# Redesigning a nanobody against KhpA, one swap at a time

The target is the RNA-binding protein KhpA from a bacterium, and the binder is a nanobody.

Target sequence: MSDVLELISYIVVNLVDHPEAVQIQKLERDGEEVYRLSVHADDLGQVIGKGGQTARAVRALLQAVGAKRNRYYGFEIAEENQ

Starting nanobody: QVQLQESGGGLVQAGGSLRLSCAASGHTYSIKLMGWFRQAPGKEREFVGAILVIIGRTSYADSVKDRFTISRDNAKNTVYLEMNNLKPEDTAVYYCAAQLGFGRYGNFRERPDYWGQGTQVTVSS

Every structure and every binding outcome below is computed from modelled complexes of the two proteins; none has been measured.

## Round 1: Phe102 to Thr

Q: Phe102 sits in CDR3, the longest of the nanobody's three binding loops. It packs against the target's Ser9, Val13 and Val22, and its backbone hydrogen-bonds with the backbone of Ile24. What happens when it becomes threonine?

A: Predicted affinity decreases sharply, so the starting design remains the baseline. The model finds no reliable pose for the variant. Threonine is smaller and has no aromatic ring, so it probably fills this largely greasy site poorly.

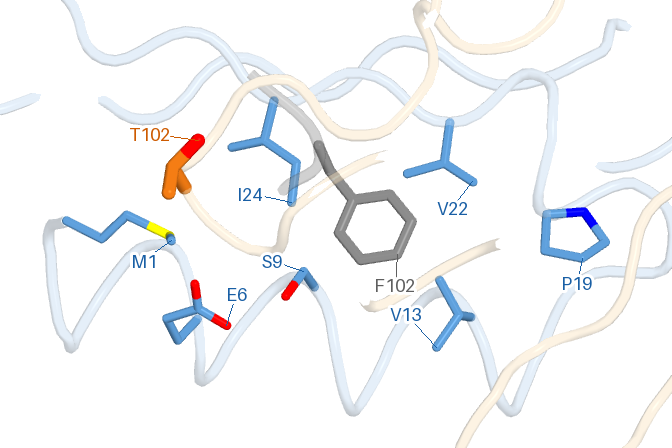
Phe102 to Thr near the target's Ser9, Val13, Val22 and Ile24, with the old side chain gray, the new one orange and the target's residues blue. The close-ups each come from a single predicted structure, whose polar contacts are dashed; the description keeps to bonds found in a majority of the models.

## Round 2: Phe108 to Gln

Q: Further along CDR3, Phe108 packs on the target's Glu20 and pairs with it backbone to backbone. Can a polar, uncharged glutamine take its place?

A: The swap is predicted to be roughly neutral, and it is not carried forward. Gln108 holds no lasting contact with the target. Elsewhere, Arg104 gains a backbone hydrogen bond with Ile24, while Lys32 loses its salt bridge with Glu6, Asn107 its packing on Ala21, and Arg109 its backbone bond with Glu20. The gain may offset the losses, but the contacts don't settle it.

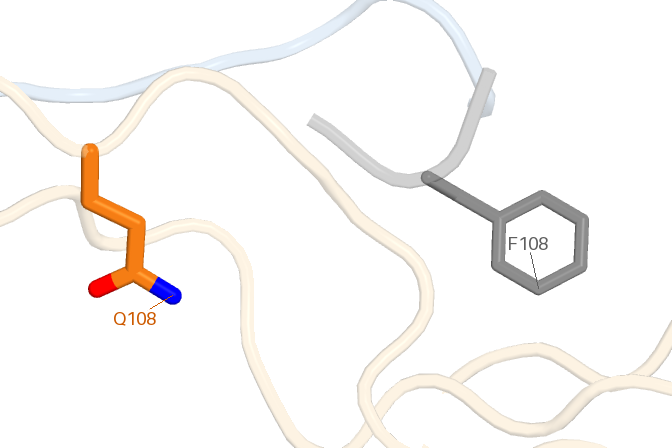
Phe108 to Gln, with no target residue close enough to be drawn.

## Round 3: Leu33 to Glu

Q: Leu33, in CDR1, only grazes the target's Pro19 and Glu20. What does a negative charge do here?

A: The modelled interface deteriorates badly, and the baseline stands. No trustworthy pose emerges. Glutamate would bring its charge close to the target's own acidic Glu20, so repulsion is a likely cause.

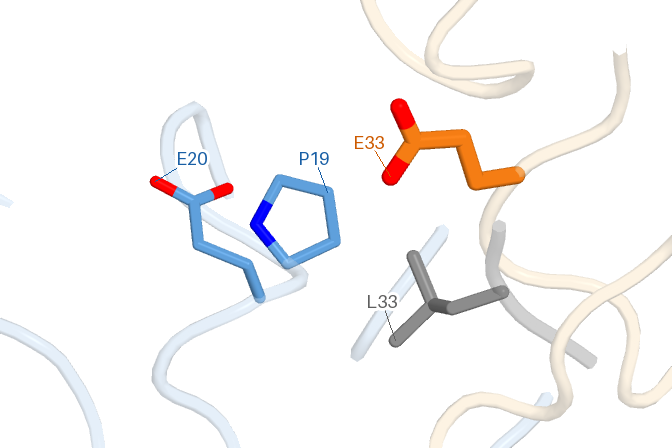
Leu33 to Glu beside the target's Pro19 and Glu20.

## Round 4: Ile55 to Val, Phe102 to Ser and Gly106 to Ser

Q: Three swaps arrive together. Ile55, in CDR2, lightly touches the target's Tyr10 and Asn14; Phe102 has the contacts described in round 1; Gly106, in CDR3, brushes Gln23. How does the trio fare?

A: It is predicted to bind far more weakly, and the baseline is unchanged. The model offers no dependable placement for any of the three. Serine at 102 gives up a large aromatic side chain for a small polar one, which probably hurts, but the rounds so far can't divide the blame.

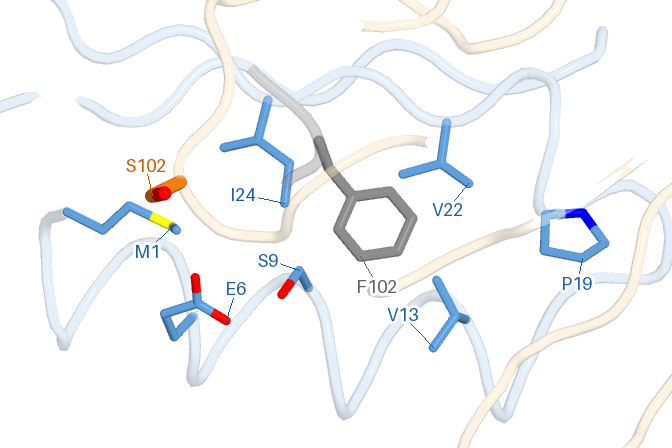
Phe102 to Ser, from the triple swap, near the target's Ser9, Val13, Val22 and Ile24.

## Round 5: Arg57 to Thr

Q: Arg57, in CDR2, hydrogen-bonds to the backbone of the target's Val13 and Val16 and forms a salt bridge with Asp17. Can short, uncharged threonine replace it?

A: The swap is expected to reduce affinity, and the baseline keeps its arginine. The variant's pose is uncertain. Threonine has neither the length nor the positive charge of arginine, so it likely can't replace those contacts.

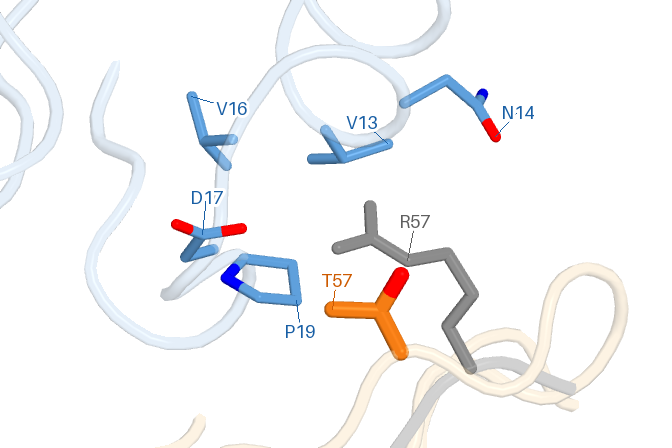
Arg57 to Thr near the target's Val13, Val16 and Asp17.

## Round 6: Arg57 to Tyr

Q: Same position, same starting contacts. Does a large aromatic side chain do the job?

A: Tyrosine is predicted to be strongly deleterious, and it is set aside. Again the model commits to no pose. Tyrosine has size but no positive charge, which suggests that bulk alone is not enough beside Asp17.

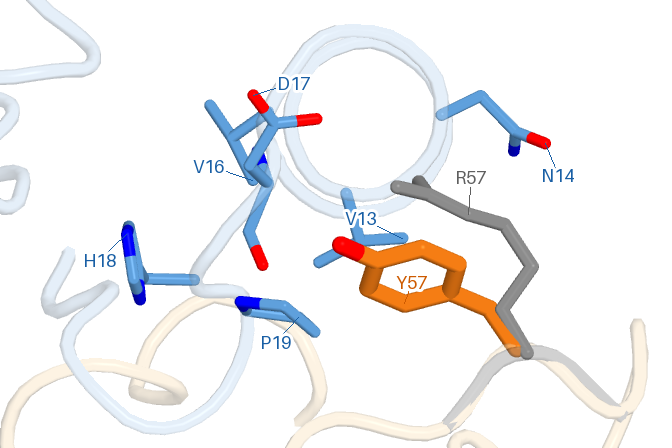
Arg57 to Tyr near the target's Val13, Val16 and Asp17.

## Round 7: Leu52 to Arg, Phe102 to Leu and Asn107 to Pro

Q: Leu52, in CDR2, packs on the target's Val13 and Pro19. Phe102 fills its usual site, and Asn107, in CDR3, packs on Ala21. What if all three change at once?

A: Predicted affinity falls steeply, leaving the baseline as it was. None of the new residues has a pose to rely on. Placing a charged arginine against Val13 and Pro19 is a plausible problem, though the three effects can't be separated here.

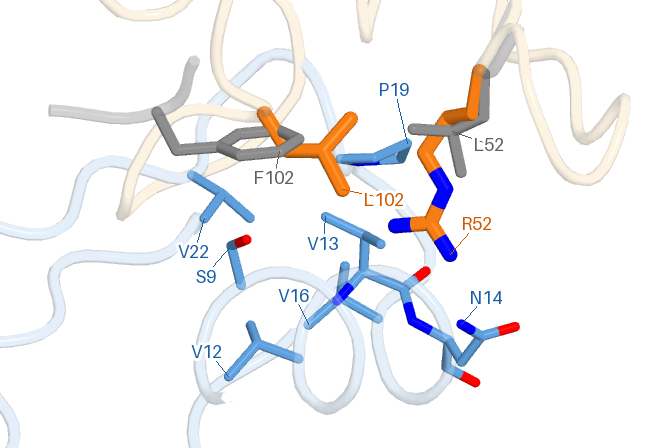
Leu52 to Arg and Phe102 to Leu, from the triple swap, near the target's Ser9, Val13, Pro19 and Val22.

## Round 8: Lys32 to Tyr

Q: Lys32, in CDR1, forms a salt bridge with the target's Glu6. Can tyrosine stand in?

A: The variant is predicted to bind much more weakly, and lysine stays. Its pose can't be trusted. Tyrosine is uncharged, so it can't form a salt bridge with Glu6, and that is the likeliest reason.

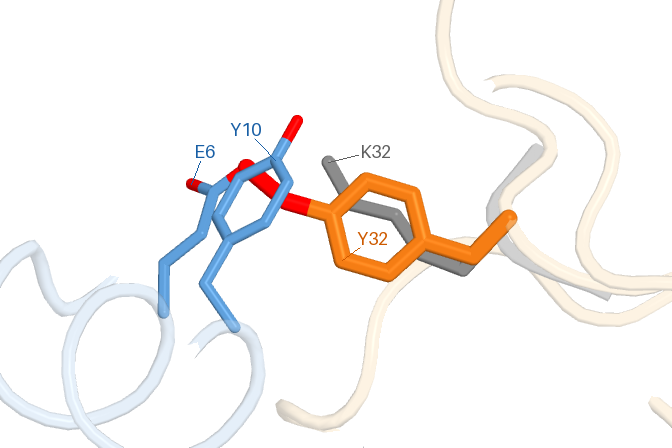
Lys32 to Tyr near the target's Glu6 and Tyr10.

## Round 9: Lys32 to Val

Q: What about a small, greasy valine in the same place, facing the same Glu6?

A: This too is expected to reduce affinity greatly, and the baseline holds. The model is again unsure where the variant sits. Valine, like tyrosine, lacks the positive charge that suits an acidic partner.

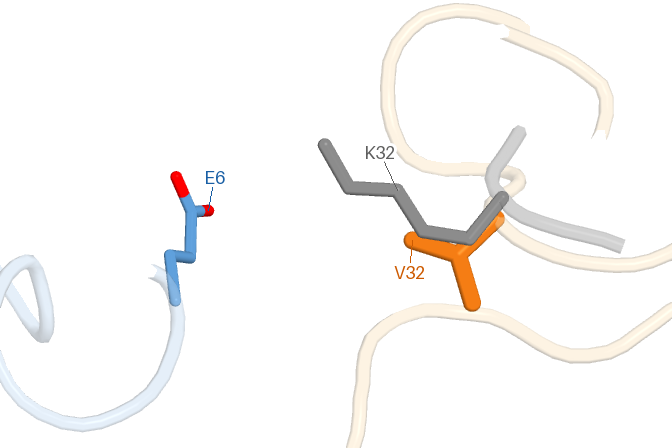
Lys32 to Val beside the target's Glu6.

## Round 10: Leu100 to Tyr, Gly103 to Leu and Tyr105 to Arg

Q: All three sit in CDR3. Leu100 has no lasting target contact, Gly103 skims Gln23 and Ile24, and Tyr105 skims Gln23. What does the combination do?

A: The modelled interface improves, and this triple variant becomes the new baseline. Leu103 now packs on the target's Leu5, Gln25 and Lys26. Arg105 only skims Gln23 and Gln25, and Tyr100 still touches nothing steadily. Nearby, Phe102 also packs on Ile24, while Arg104 and Gly106 gain backbone hydrogen bonds with Ile24 and Gln23. Glycine has no side chain to pack, so Leu103 may well contribute, but the swaps were not tested apart.

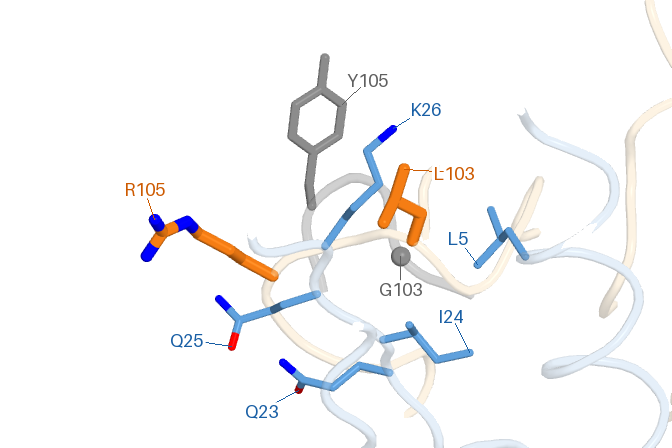
Gly103 to Leu and Tyr105 to Arg near the target's Leu5, Gln23, Gln25 and Lys26.

## Round 11: Phe102 to Thr, on the new baseline

Q: Phe102 now packs on Ile24 as well as Ser9, Val13 and Val22. Does threonine fare differently in this setting?

A: Predicted affinity again drops sharply, and phenylalanine stays. No firm pose appears. The explanation from round 1 still fits: threonine is too small and too polar to replace the ring.

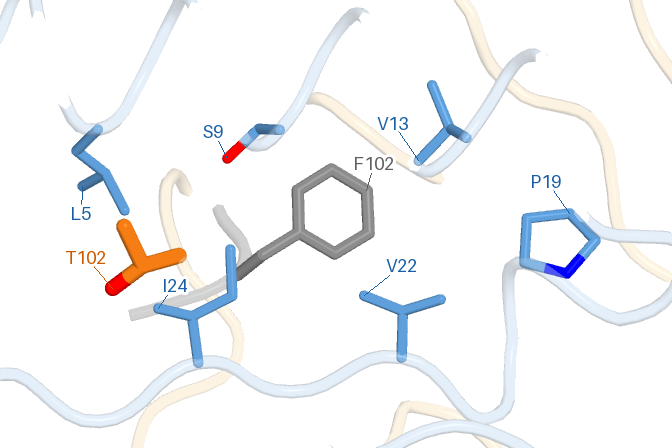
Phe102 to Thr near the target's Ser9, Val13, Val22 and Ile24.

## Round 12: Phe102 to Leu

Q: Leucine is greasy like phenylalanine, but not aromatic. Is that enough against the same four target residues?

A: The swap is predicted to be highly deleterious, so the baseline doesn't move. The model can't place the variant with confidence. Since leucine is hydrophobic too, grease alone seems insufficient; the flat aromatic ring probably matters.

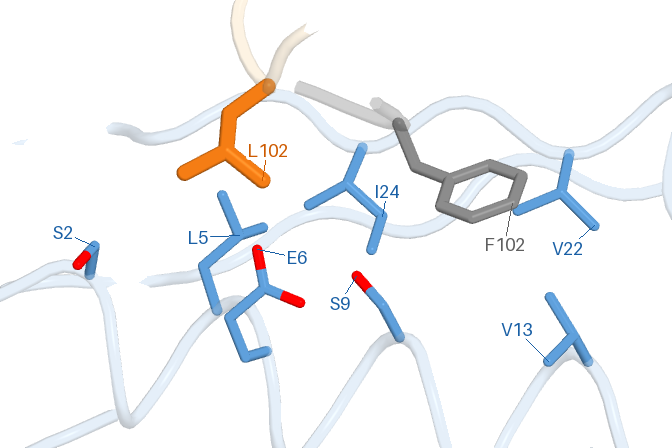
Phe102 to Leu near the target's Leu5, Ser9, Val13 and Ile24.

## Round 13: Arg57 to Lys

Q: In the current baseline, Arg57 hydrogen-bonds to the backbone of the target's Val13 and Val16. What does lysine, also long and positively charged, do there?

A: It is predicted to bind more tightly, and Lys57 joins the baseline. Lysine bonds to the backbone of Val13, Asn14 and Val16 and packs on Pro19. Leu33 also packs on Pro19 now, though Ile55 loses its packing on Tyr10. Keeping both length and charge probably lets lysine succeed where threonine and tyrosine did not.

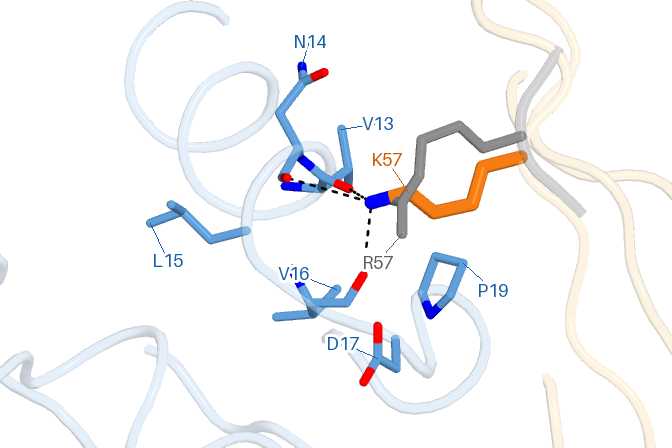
Arg57 to Lys near the target's Val13, Asn14, Val16 and Pro19.

## Round 14: Phe108 to Lys

Q: Phe108 still packs on Glu20 and pairs with its backbone. Does a positive charge suit this spot beside an acidic residue?

A: The modelled interface deteriorates severely, and Phe108 remains. Lys108 keeps no steady target contact, Phe102 loses its packing on Ile24, and Leu103 loses Gln25 and Lys26. Charge attraction would have favored lysine, so the contacts show what is lost but not why.

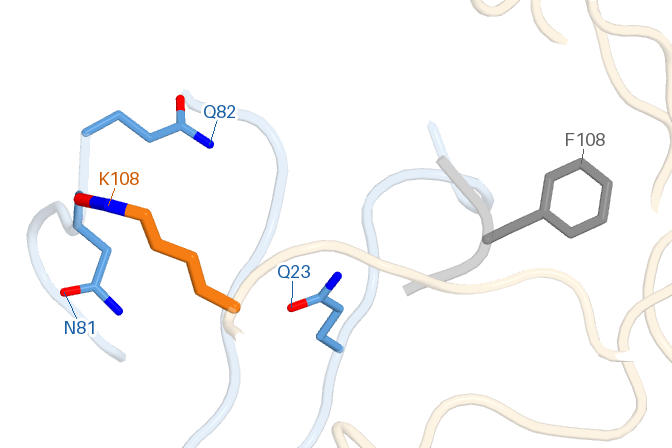
Phe108 to Lys, with the target's Gln23, Asn81 and Gln82 nearby.

## Round 15: Leu33 to Trp

Q: Leu33 now packs on the target's Pro19. Would a much larger aromatic side chain do better?

A: Tryptophan is predicted to weaken binding greatly, and leucine is kept. The variant has no pose worth trusting. Its bulk may simply not fit in the space leucine occupies.

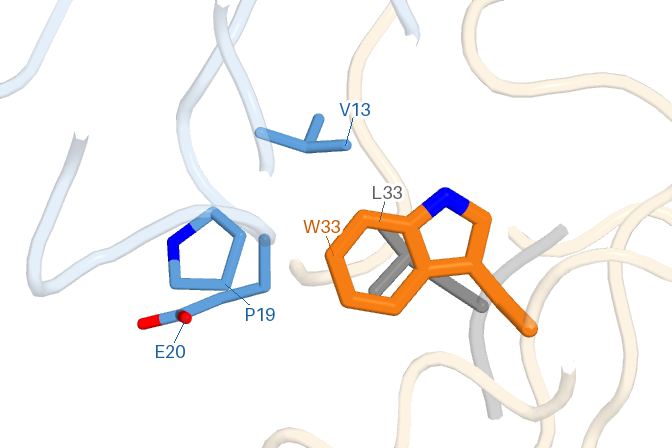
Leu33 to Trp near the target's Val13, Pro19 and Glu20.

## Round 16: Leu52 to Phe, Phe102 to Trp and Arg109 to Lys

Q: Leu52 packs on Val13 and Pro19, Phe102 on Ser9, Val13, Val22 and Ile24, and Arg109, in CDR3, packs on and salt-bridges Glu20. How does this trio perform?

A: Predicted affinity decreases sharply, and the baseline survives intact. All three new residues lack a credible pose. Two side chains grow larger at packed sites, so crowding is possible, but no single swap can be blamed.

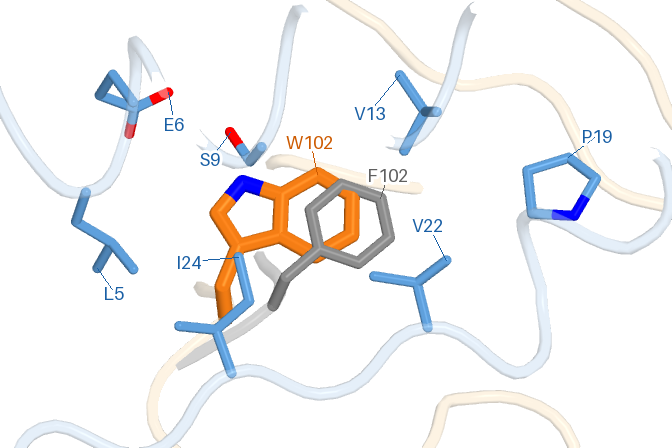
Phe102 to Trp, from the triple swap, near the target's Ser9, Val13, Val22 and Ile24.

## Round 17: Leu52 to Val

Q: Here Leu52 changes alone, to a slightly smaller hydrophobic residue. What becomes of its packing on Val13 and Pro19?

A: The swap is expected to enhance affinity, and Val52 enters the baseline. It still packs on both residues, while neighboring Ile55 now packs on Tyr10, Val13 and Asn14. The smaller side chain may give Ile55 room to settle.

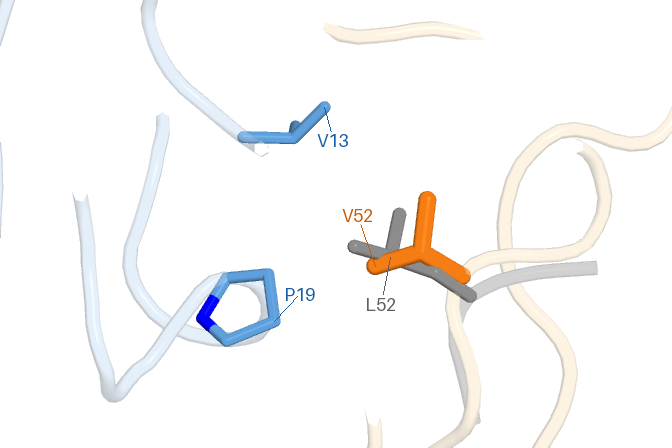
Leu52 to Val against the target's Val13 and Pro19.

## Round 18: Lys57 to Asn

Q: Lys57 bonds to the backbone of Val13, Asn14 and Val16. Can asparagine, polar but short and uncharged, do the same?

A: It is predicted to bind far more weakly, and Lys57 stays. Asn57 merely grazes Val13 and Val16. Its side chain is probably too short to keep lysine's hydrogen bonds.

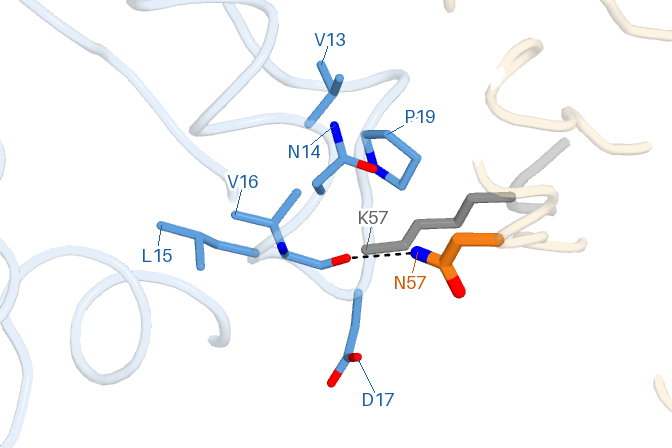
Lys57 to Asn near the target's Val13, Asn14 and Val16.

## The best design

The round 17 design is the overall best, with a large predicted gain over the start. It carries Val52, Lys57, Tyr100, Leu103 and Arg105.

Final nanobody: QVQLQESGGGLVQAGGSLRLSCAASGHTYSIKLMGWFRQAPGKEREFVGAIVVIIGKTSYADSVKDRFTISRDNAKNTVYLEMNNLKPEDTAVYYCAAQYGFLRRGNFRERPDYWGQGTQVTVSS

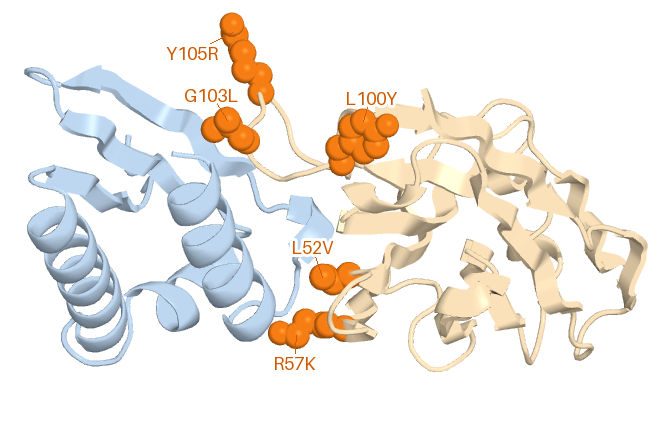
The whole complex, with the target pale blue, the nanobody pale orange and the changed side chains as orange spheres.

## What this target wants from a binder

The predictions favor a phenylalanine at 102, set among the target's Ser9, Val13, Val22 and Ile24. Threonine and leucine each fail there alone; serine and tryptophan fail only in company, so their own cost is less certain.

Position 57 favors a long, positively charged side chain reaching the backbone around Val13 to Val16. Lysine does better than arginine, while threonine, tyrosine and asparagine all do worse.

Position 32 favors lysine facing Glu6. Both uncharged replacements fail, although round 2 loses that salt bridge in the model at no clear cost.

Near Val13 and Pro19, compact hydrophobic residues look best: valine at 52 and leucine at 33. Avoid glutamate or tryptophan at 33. Arginine and phenylalanine at 52 are doubtful, having been tried only alongside other swaps.

Leucine at 103 is promising for its packing on Leu5, Gln25 and Lys26, but it shares its credit with Tyr100 and Arg105. At 108, phenylalanine is the safe choice: glutamine looked neutral in the starting design, and lysine was costly in a later one.